Mutations in a nanobody against a bacterial DUF2442 domain-containing protein

Target, a bacterial DUF2442 domain-containing protein: MFLHVTDAKYIKDYTIWVEFNDMTSGNVDLSSELDDGVFKPLQDVDYFKNFKIRGHTLSWDSGADFAPEFLHEKARLTKSCT

Starting nanobody, numbered sequentially along the chain: QVQLVESGGGLVQAGGSLRLSCAASGRNFILGAMGWYRQAPGKQRELVAAISRRGETFYGDFVKGRFTISRGNAKNTVYLQMNSLSVEDTAVYYCAARVRPILGDSGDEFDPELYWGQGTQVTVSS

Structure prediction before any mutation:
Amino acid sequence: MFLHVTDAKYIKDYTIWVEFNDMTSGNVDLSSELDDGVFKPLQDVDYFKNFKIRGHTLSWDSGADFAPEFLHEKARLTKSCT
Amino acid sequence: QVQLVESGGGLVQAGGSLRLSCAASGRNFILGAMGWYRQAPGKQRELVAAISRRGETFYGDFVKGRFTISRGNAKNTVYLQMNSLSVEDTAVYYCAARVRPILGDSGDEFDPELYWGQGTQVTVSS
Repeated sequence: MFLHVTDAKYIKDYTIWVEFNDMTSGNVDLSSELDDGVFKPLQDVDYFKNFKIRGHTLSWDSGADFAPEFLHEKARLTKSCT
Repeated sequence: QVQLVESGGGLVQAGGSLRLSCAASGRNFILGAMGWYRQAPGKQRELVAAISRRGETFYGDFVKGRFTISRGNAKNTVYLQMNSLSVEDTAVYYCAARVRPILGDSGDEFDPELYWGQGTQVTVSS
């Protein structure tokens, strides 16, 4: 029973809408995650927009990706706060 | 506006099978993920199975291989084949779907809602 990202859409700034195989969804703000290493190129919004779903999660050609569990928790928190 | 209509529920003996169907109707929408939830008396509604628009499936742990979700060719219909039913499977089963409008979907707060059917009763007798 593994979480998979099943759909995603760029919203604005550093926010991506994400849907998971368990039917969870939410708008995820990733702005605080872009300071180091392979994530640093994502500070360019045009590069950030150019994500793909690979390995069942958000990923970029720079090698950056996020654990599905991390995205899922952020999506859940966004729903409960808003 | 979208309506989800379930069918196929009923009474069945333990060990038996049922096939649930859910069809979406309406105009100006695209369906994303679809799925089945259930709610027994005194319990919280729980996810039974989900299927993404691309066909990826997910099952609740209690399913243990007994149920199979599938999606019709037009992607607006979802089915739940339920085998090896036991008394613990007695519940109201609800179809759910994520609905996206075809137009006007580019707002800053895009997060399409889950829509729900009316539910269909499944009763498993021993």

All structures and changes in binding described here came from computation, not measurement.

1. The first design carried F110Y in CDR3, where Phe110 had rested against the target's Lys9, Ile11 and Trp17. The result was predicted to be a tighter binder than the starting nanobody and became the parent, the basis for further mutations. Tyr110 kept that packing and added a hydrogen bond from its backbone to target Asn27, suggesting that the loop had settled more favorably.

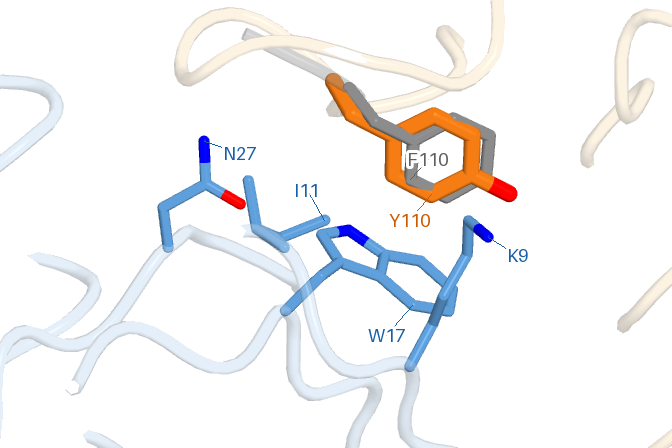
F110Y with target Lys9, Ile11, Trp17 and Asn27, showing the old side chain in gray, the new in orange and the target in blue. Each close-up shows one of several predicted models, with close polar atoms joined by dashes; the discussion ignores those that don't recur across predictions.

2. E56V replaced a CDR2 glutamate that lay against target His4 and hydrogen-bonded to it. Predicted binding went down. Val56 touched target Thr6 instead, while the binder's Pro101 replaced Tyr110 against target Trp17. Valine's side chain cannot hydrogen-bond, and losing the histidine was the likely cost.

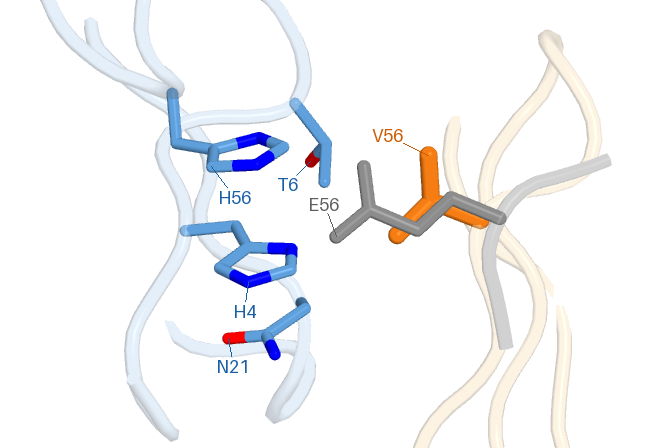
E56V with target His4, Thr6, Asn21 and His56.

3. L114W enlarged a CDR3 leucine that only grazed target Met23. The complex was predicted to hold far less tightly than the parent's. No reliable binding geometry emerged, so crowding by the indole ring remained a conjecture.

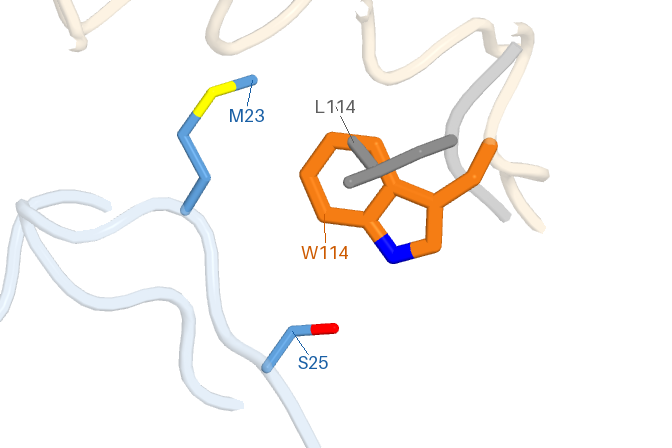
L114W, overlaid on the parent's pose, with target Met23 and Ser25.

4. Y59L+Y110L+D111S changed a CDR2 tyrosine that brushed target Met1, along with two CDR3 residues. Tyr110 had contacted the target's Lys9, Ile11, Trp17 and Asn27, while Asp111 had hydrogen-bonded to its Trp17 and Ser25 and paired with its Lys79. Grafting these mutations onto the parent improved its modelled grip, and this design became the new parent. Leu110 made a backbone hydrogen bond to target Lys9, and Ser111 lay against target Trp17 and hydrogen-bonded to Asn27. The binder's Arg100 gained a hydrogen bond to the backbone of target Ala8, and its Glu109 settled against target Ile11 and Lys12. A rearranged CDR3 apparently outweighed the lost salt bridge, though no single mutation could be credited.

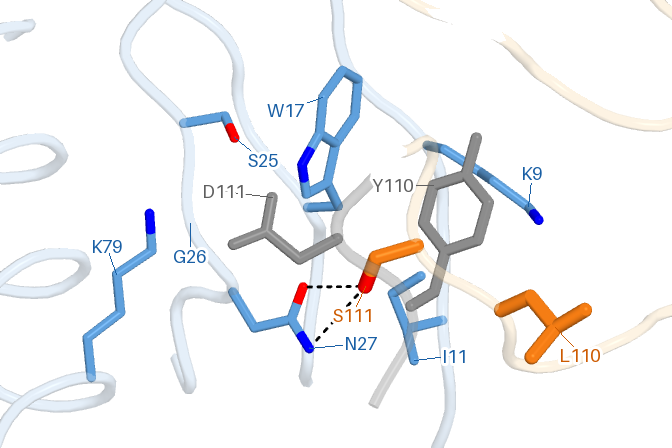
Y110L+D111S with target Lys9, Ile11, Trp17, Ser25, Asn27 and Lys79.

5. D108I removed a CDR3 aspartate that formed a salt bridge with target Lys9. Versus the parent, it was predicted to bind worse. Ile108 found no lasting contact, so the charge pair was probably lost without compensation.

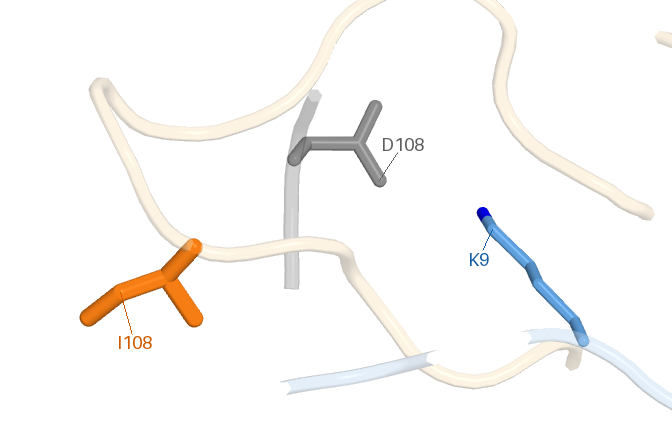
D108I with target Lys9.

6. T57Y+R98K+S111F altered a CDR2 threonine that skimmed target Met1, the serine at target Trp17 and Asn27, and Arg98 of CDR3. This arginine had lain against the target's Trp17, paired with its Glu19, and hydrogen-bonded to its Ser25 and Met23 backbone. The result was a far looser binder in the prediction. It could not be placed with confidence, and the three effects could not be separated.

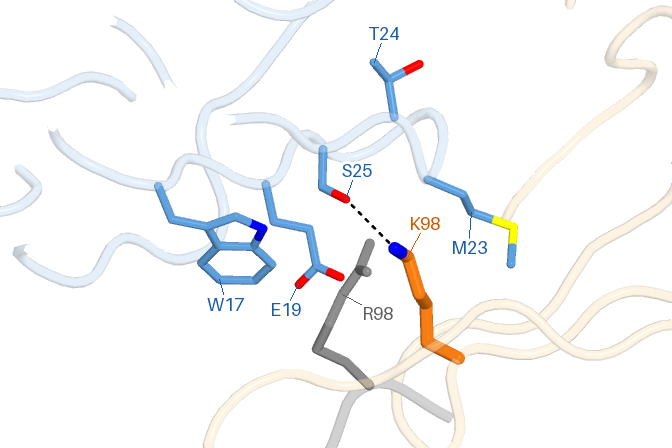
R98K with target Trp17, Glu19, Met23 and Ser25.

7. G35I+R98N+S111W changed the same two CDR3 residues beside target Trp17, plus a CDR1 glycine in faint contact with target Met23. Computed binding fell sharply, leaving no dependable structure. Asparagine lacks arginine's reach and charge, and either enlarged side chain may also have clashed.

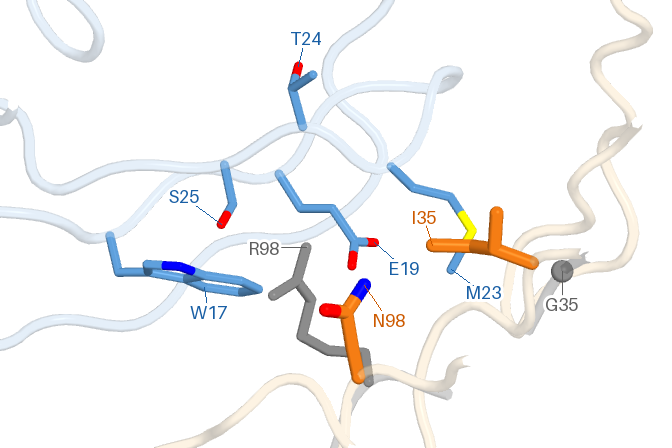
G35I+R98N, overlaid on the parent's pose, with target Trp17, Glu19, Met23 and Ser25.

8. A33D+S52K+L114Y spanned all three CDRs. Ala33 had lightly touched target Glu19 and Met23, Ser52 had rested on target Thr6, and Leu114 had grazed target Met23. The complex was predicted to be much weaker than the parent's, and its geometry was uncertain. A carboxylate near target Glu19 or another aromatic ring at binder position 114 could have been responsible, as could the long lysine.

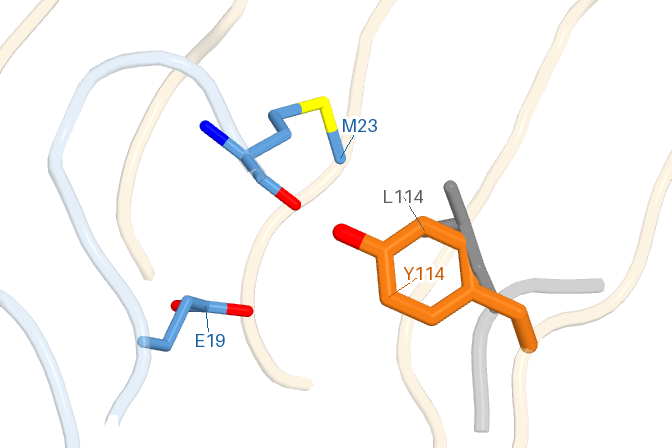
L114Y, overlaid on the parent's pose, with target Glu19 and Met23.

9. R98K alone kept the positive charge facing target Trp17, Glu19, Met23 and Ser25. Introducing it into the parent greatly loosened the predicted grip. Lys98 preserved the salt bridge and hydrogen bonds but leaned on target Met23 instead of Trp17. The binder's Arg100 lost its links to target Asp7 and Ala8 and sat near the like charge of target Lys9, which the binder's Pro112 no longer touched. Charge alone seemed insufficient: arginine's flat guanidinium group, lying against the indole, may have positioned the whole loop.

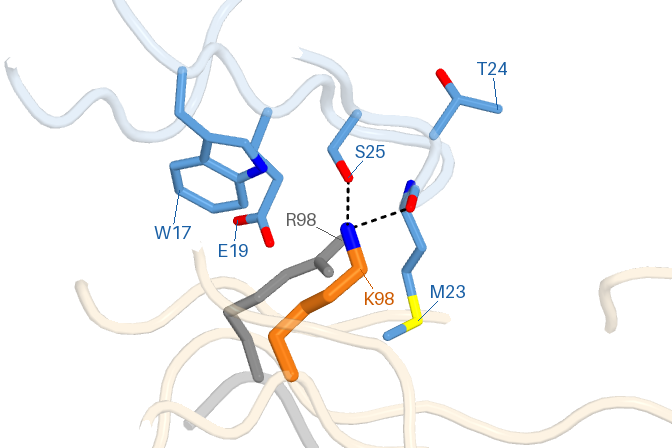
R98K with target Trp17, Glu19, Met23 and Ser25.

10. E56T put a short polar residue in place of the glutamate bonded to target His4. Relative to the parent, the design was expected to bind worse. Thr56 scarcely reached the histidine, suggesting, as valine had, that a short, branched, neutral side chain could not maintain this contact.

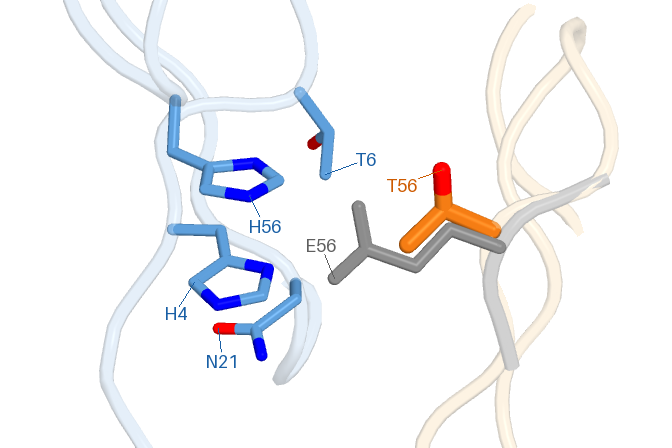
E56T with target His4, Thr6, Asn21 and His56.

11. E109Y+L110D+P112F rewrote a CDR3 stretch in which Glu109 met target Ile11 and Lys12, Leu110 bonded to target Lys9, and Pro112 nestled against target Lys9 and Trp17. The resulting nanobody was computed to be a much looser binder. With no trustworthy structure, disruption of the loop's shape was only a plausible explanation.

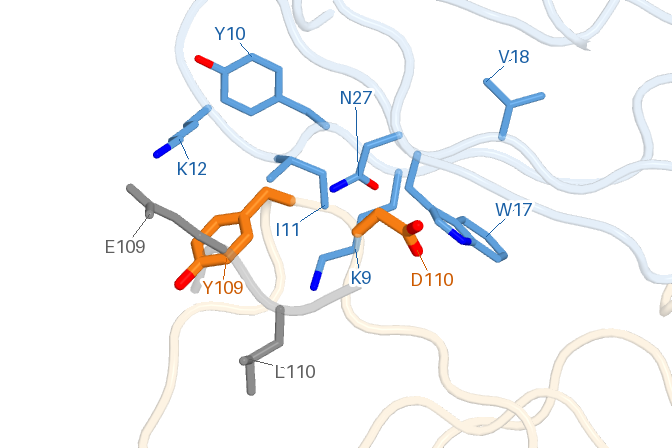
E109Y+L110D, overlaid on the parent's pose, with target Lys9, Ile11, Lys12 and Trp17.

12. P112W changed only the proline against target Lys9 and Trp17. Predicted binding dropped steeply, and no credible arrangement was found. Proline's compact ring probably both fitted this site and stiffened the loop in a way that a large aromatic could not.

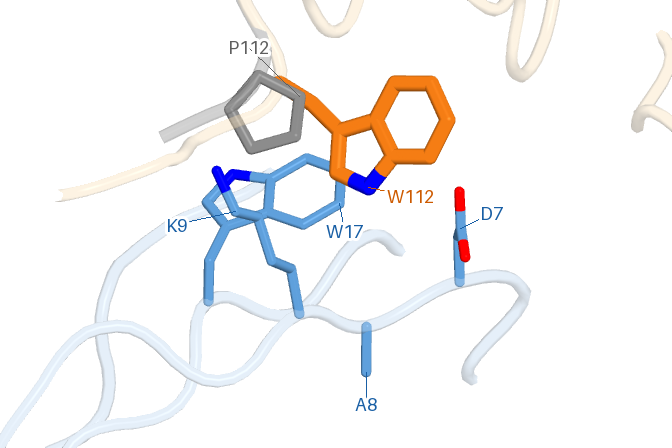
P112W, overlaid on the parent's pose, with target Asp7, Ala8, Lys9 and Trp17.

13. N28G+R98L+S111D changed a CDR1 asparagine with no stable contact, the arginine paired with target Glu19, and the serine bonded to target Asn27. The modelled complex held far less tightly than the parent's and had no well-defined geometry. Since earlier parents had accommodated Asp111, loss of Arg98 was the likeliest cause.

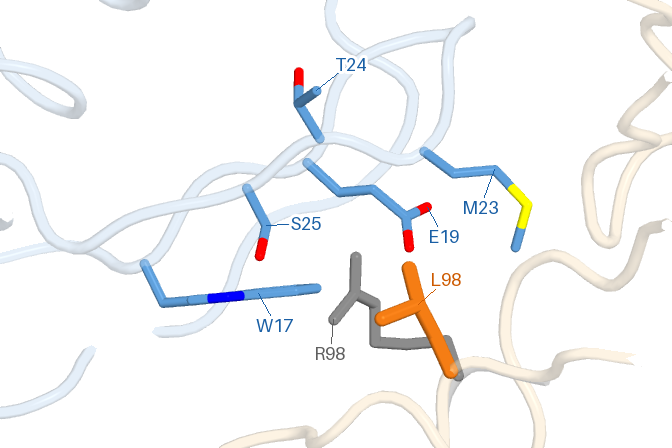
R98L, overlaid on the parent's pose, with target Trp17, Glu19, Met23 and Ser25.

14. A33S added a hydroxyl to the CDR1 alanine bordering target Glu19 and Met23. Grafting it onto the parent left the predicted grip about the same, and it was not retained. Ser33 hydrogen-bonded to target Glu19, perhaps gaining only enough to repay the displacement of water.

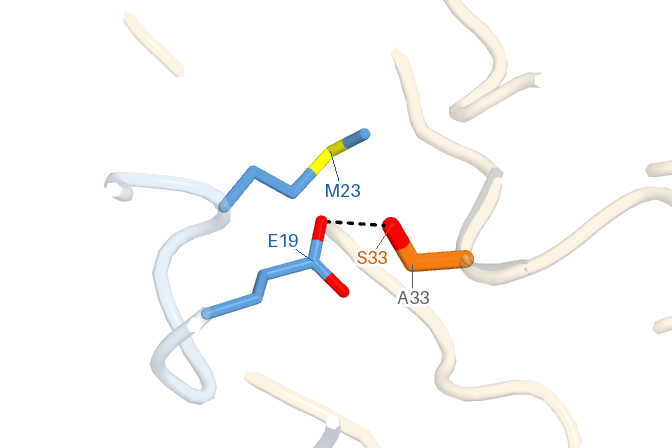
A33S with target Glu19 and Met23.

15. A50M+R98Y+E109D replaced a CDR2 alanine against target Met23, the arginine at target Trp17 and Glu19, and the glutamate along target Ile11 and Lys12. Compared with the parent, the design was predicted to bind far worse, with no reliable placement. Tyrosine could not supply arginine's salt bridge, although the other mutations may have contributed.

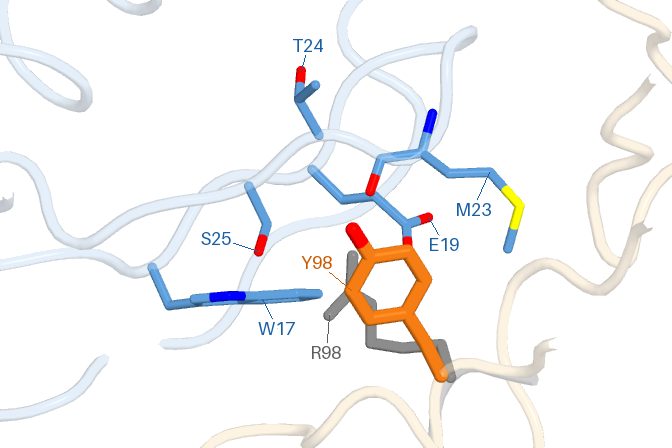
R98Y, overlaid on the parent's pose, with target Trp17, Glu19, Met23 and Ser25.

16. L110F restored the original phenylalanine where the backbone of Leu110 bonded to target Lys9. The result was predicted to be a looser binder than the parent. Phe110 regained its packing against target Lys9, Ile11 and Trp17 but lost the backbone bond. The binder's Arg100 also released target Ala8, and its Glu109 left target Ile11 and Lys12. The ring apparently made its contacts at its neighbors' expense.

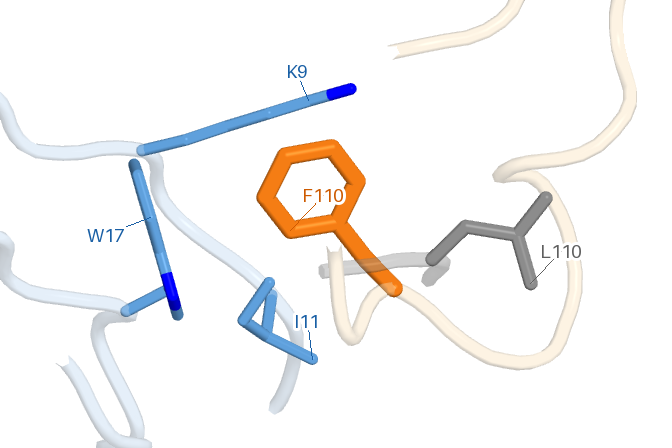
L110F with target Lys9, Ile11 and Trp17.

17. R54V replaced a CDR2 arginine that had no persistent contact with the target. Computed binding essentially stayed put, and the parent was kept. Val54 made no lasting contact either, consistent with a position outside the interface.

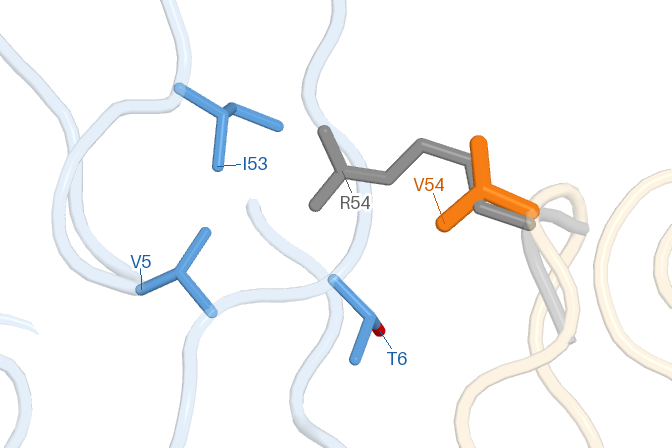
R54V with target Val5, Thr6 and Ile53.

The best overall was design 4, which differed from the start by Y59L+F110L+D111S. It was predicted to bind far better than the starting nanobody, with moderate confidence in the modelled interface.

Its sequence: QVQLVESGGGLVQAGGSLRLSCAASGRNFILGAMGWYRQAPGKQRELVAAISRRGETFLGDFVKGRFTISRGNAKNTVYLQMNSLSVEDTAVYYCAARVRPILGDSGDELSPELYWGQGTQVTVSS

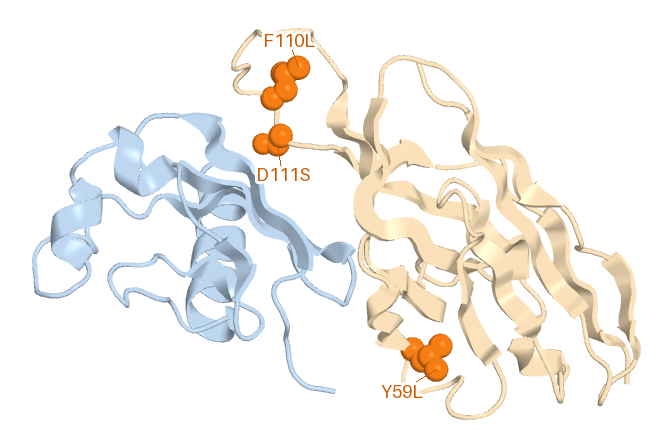
The whole final complex, with the target pale blue, the binder pale orange and the side chains that differ from the start as orange spheres.

The predictions favored a CDR3 fitted across the target's strands around Trp17. On the binder, this meant arginine at 98 to join target Trp17 and Glu19, compact proline at 112, aspartate at 108 for target Lys9, and Arg100 facing target Asp7. Leucine was preferred to phenylalanine at 110 in the design carrying Ser111, apparently because it let neighboring residues engage. Outside CDR3, glutamate at 56 reached target His4, while the binder's Tyr37, Leu47, Ala50 and Phe58 covered the target around Asp22 and Met23, though these four were never varied alone. The predictions disfavored replacing Arg98, even with lysine, placing tryptophan at 112 or 114, and trading the acids at 56 or 108 for branched, neutral side chains.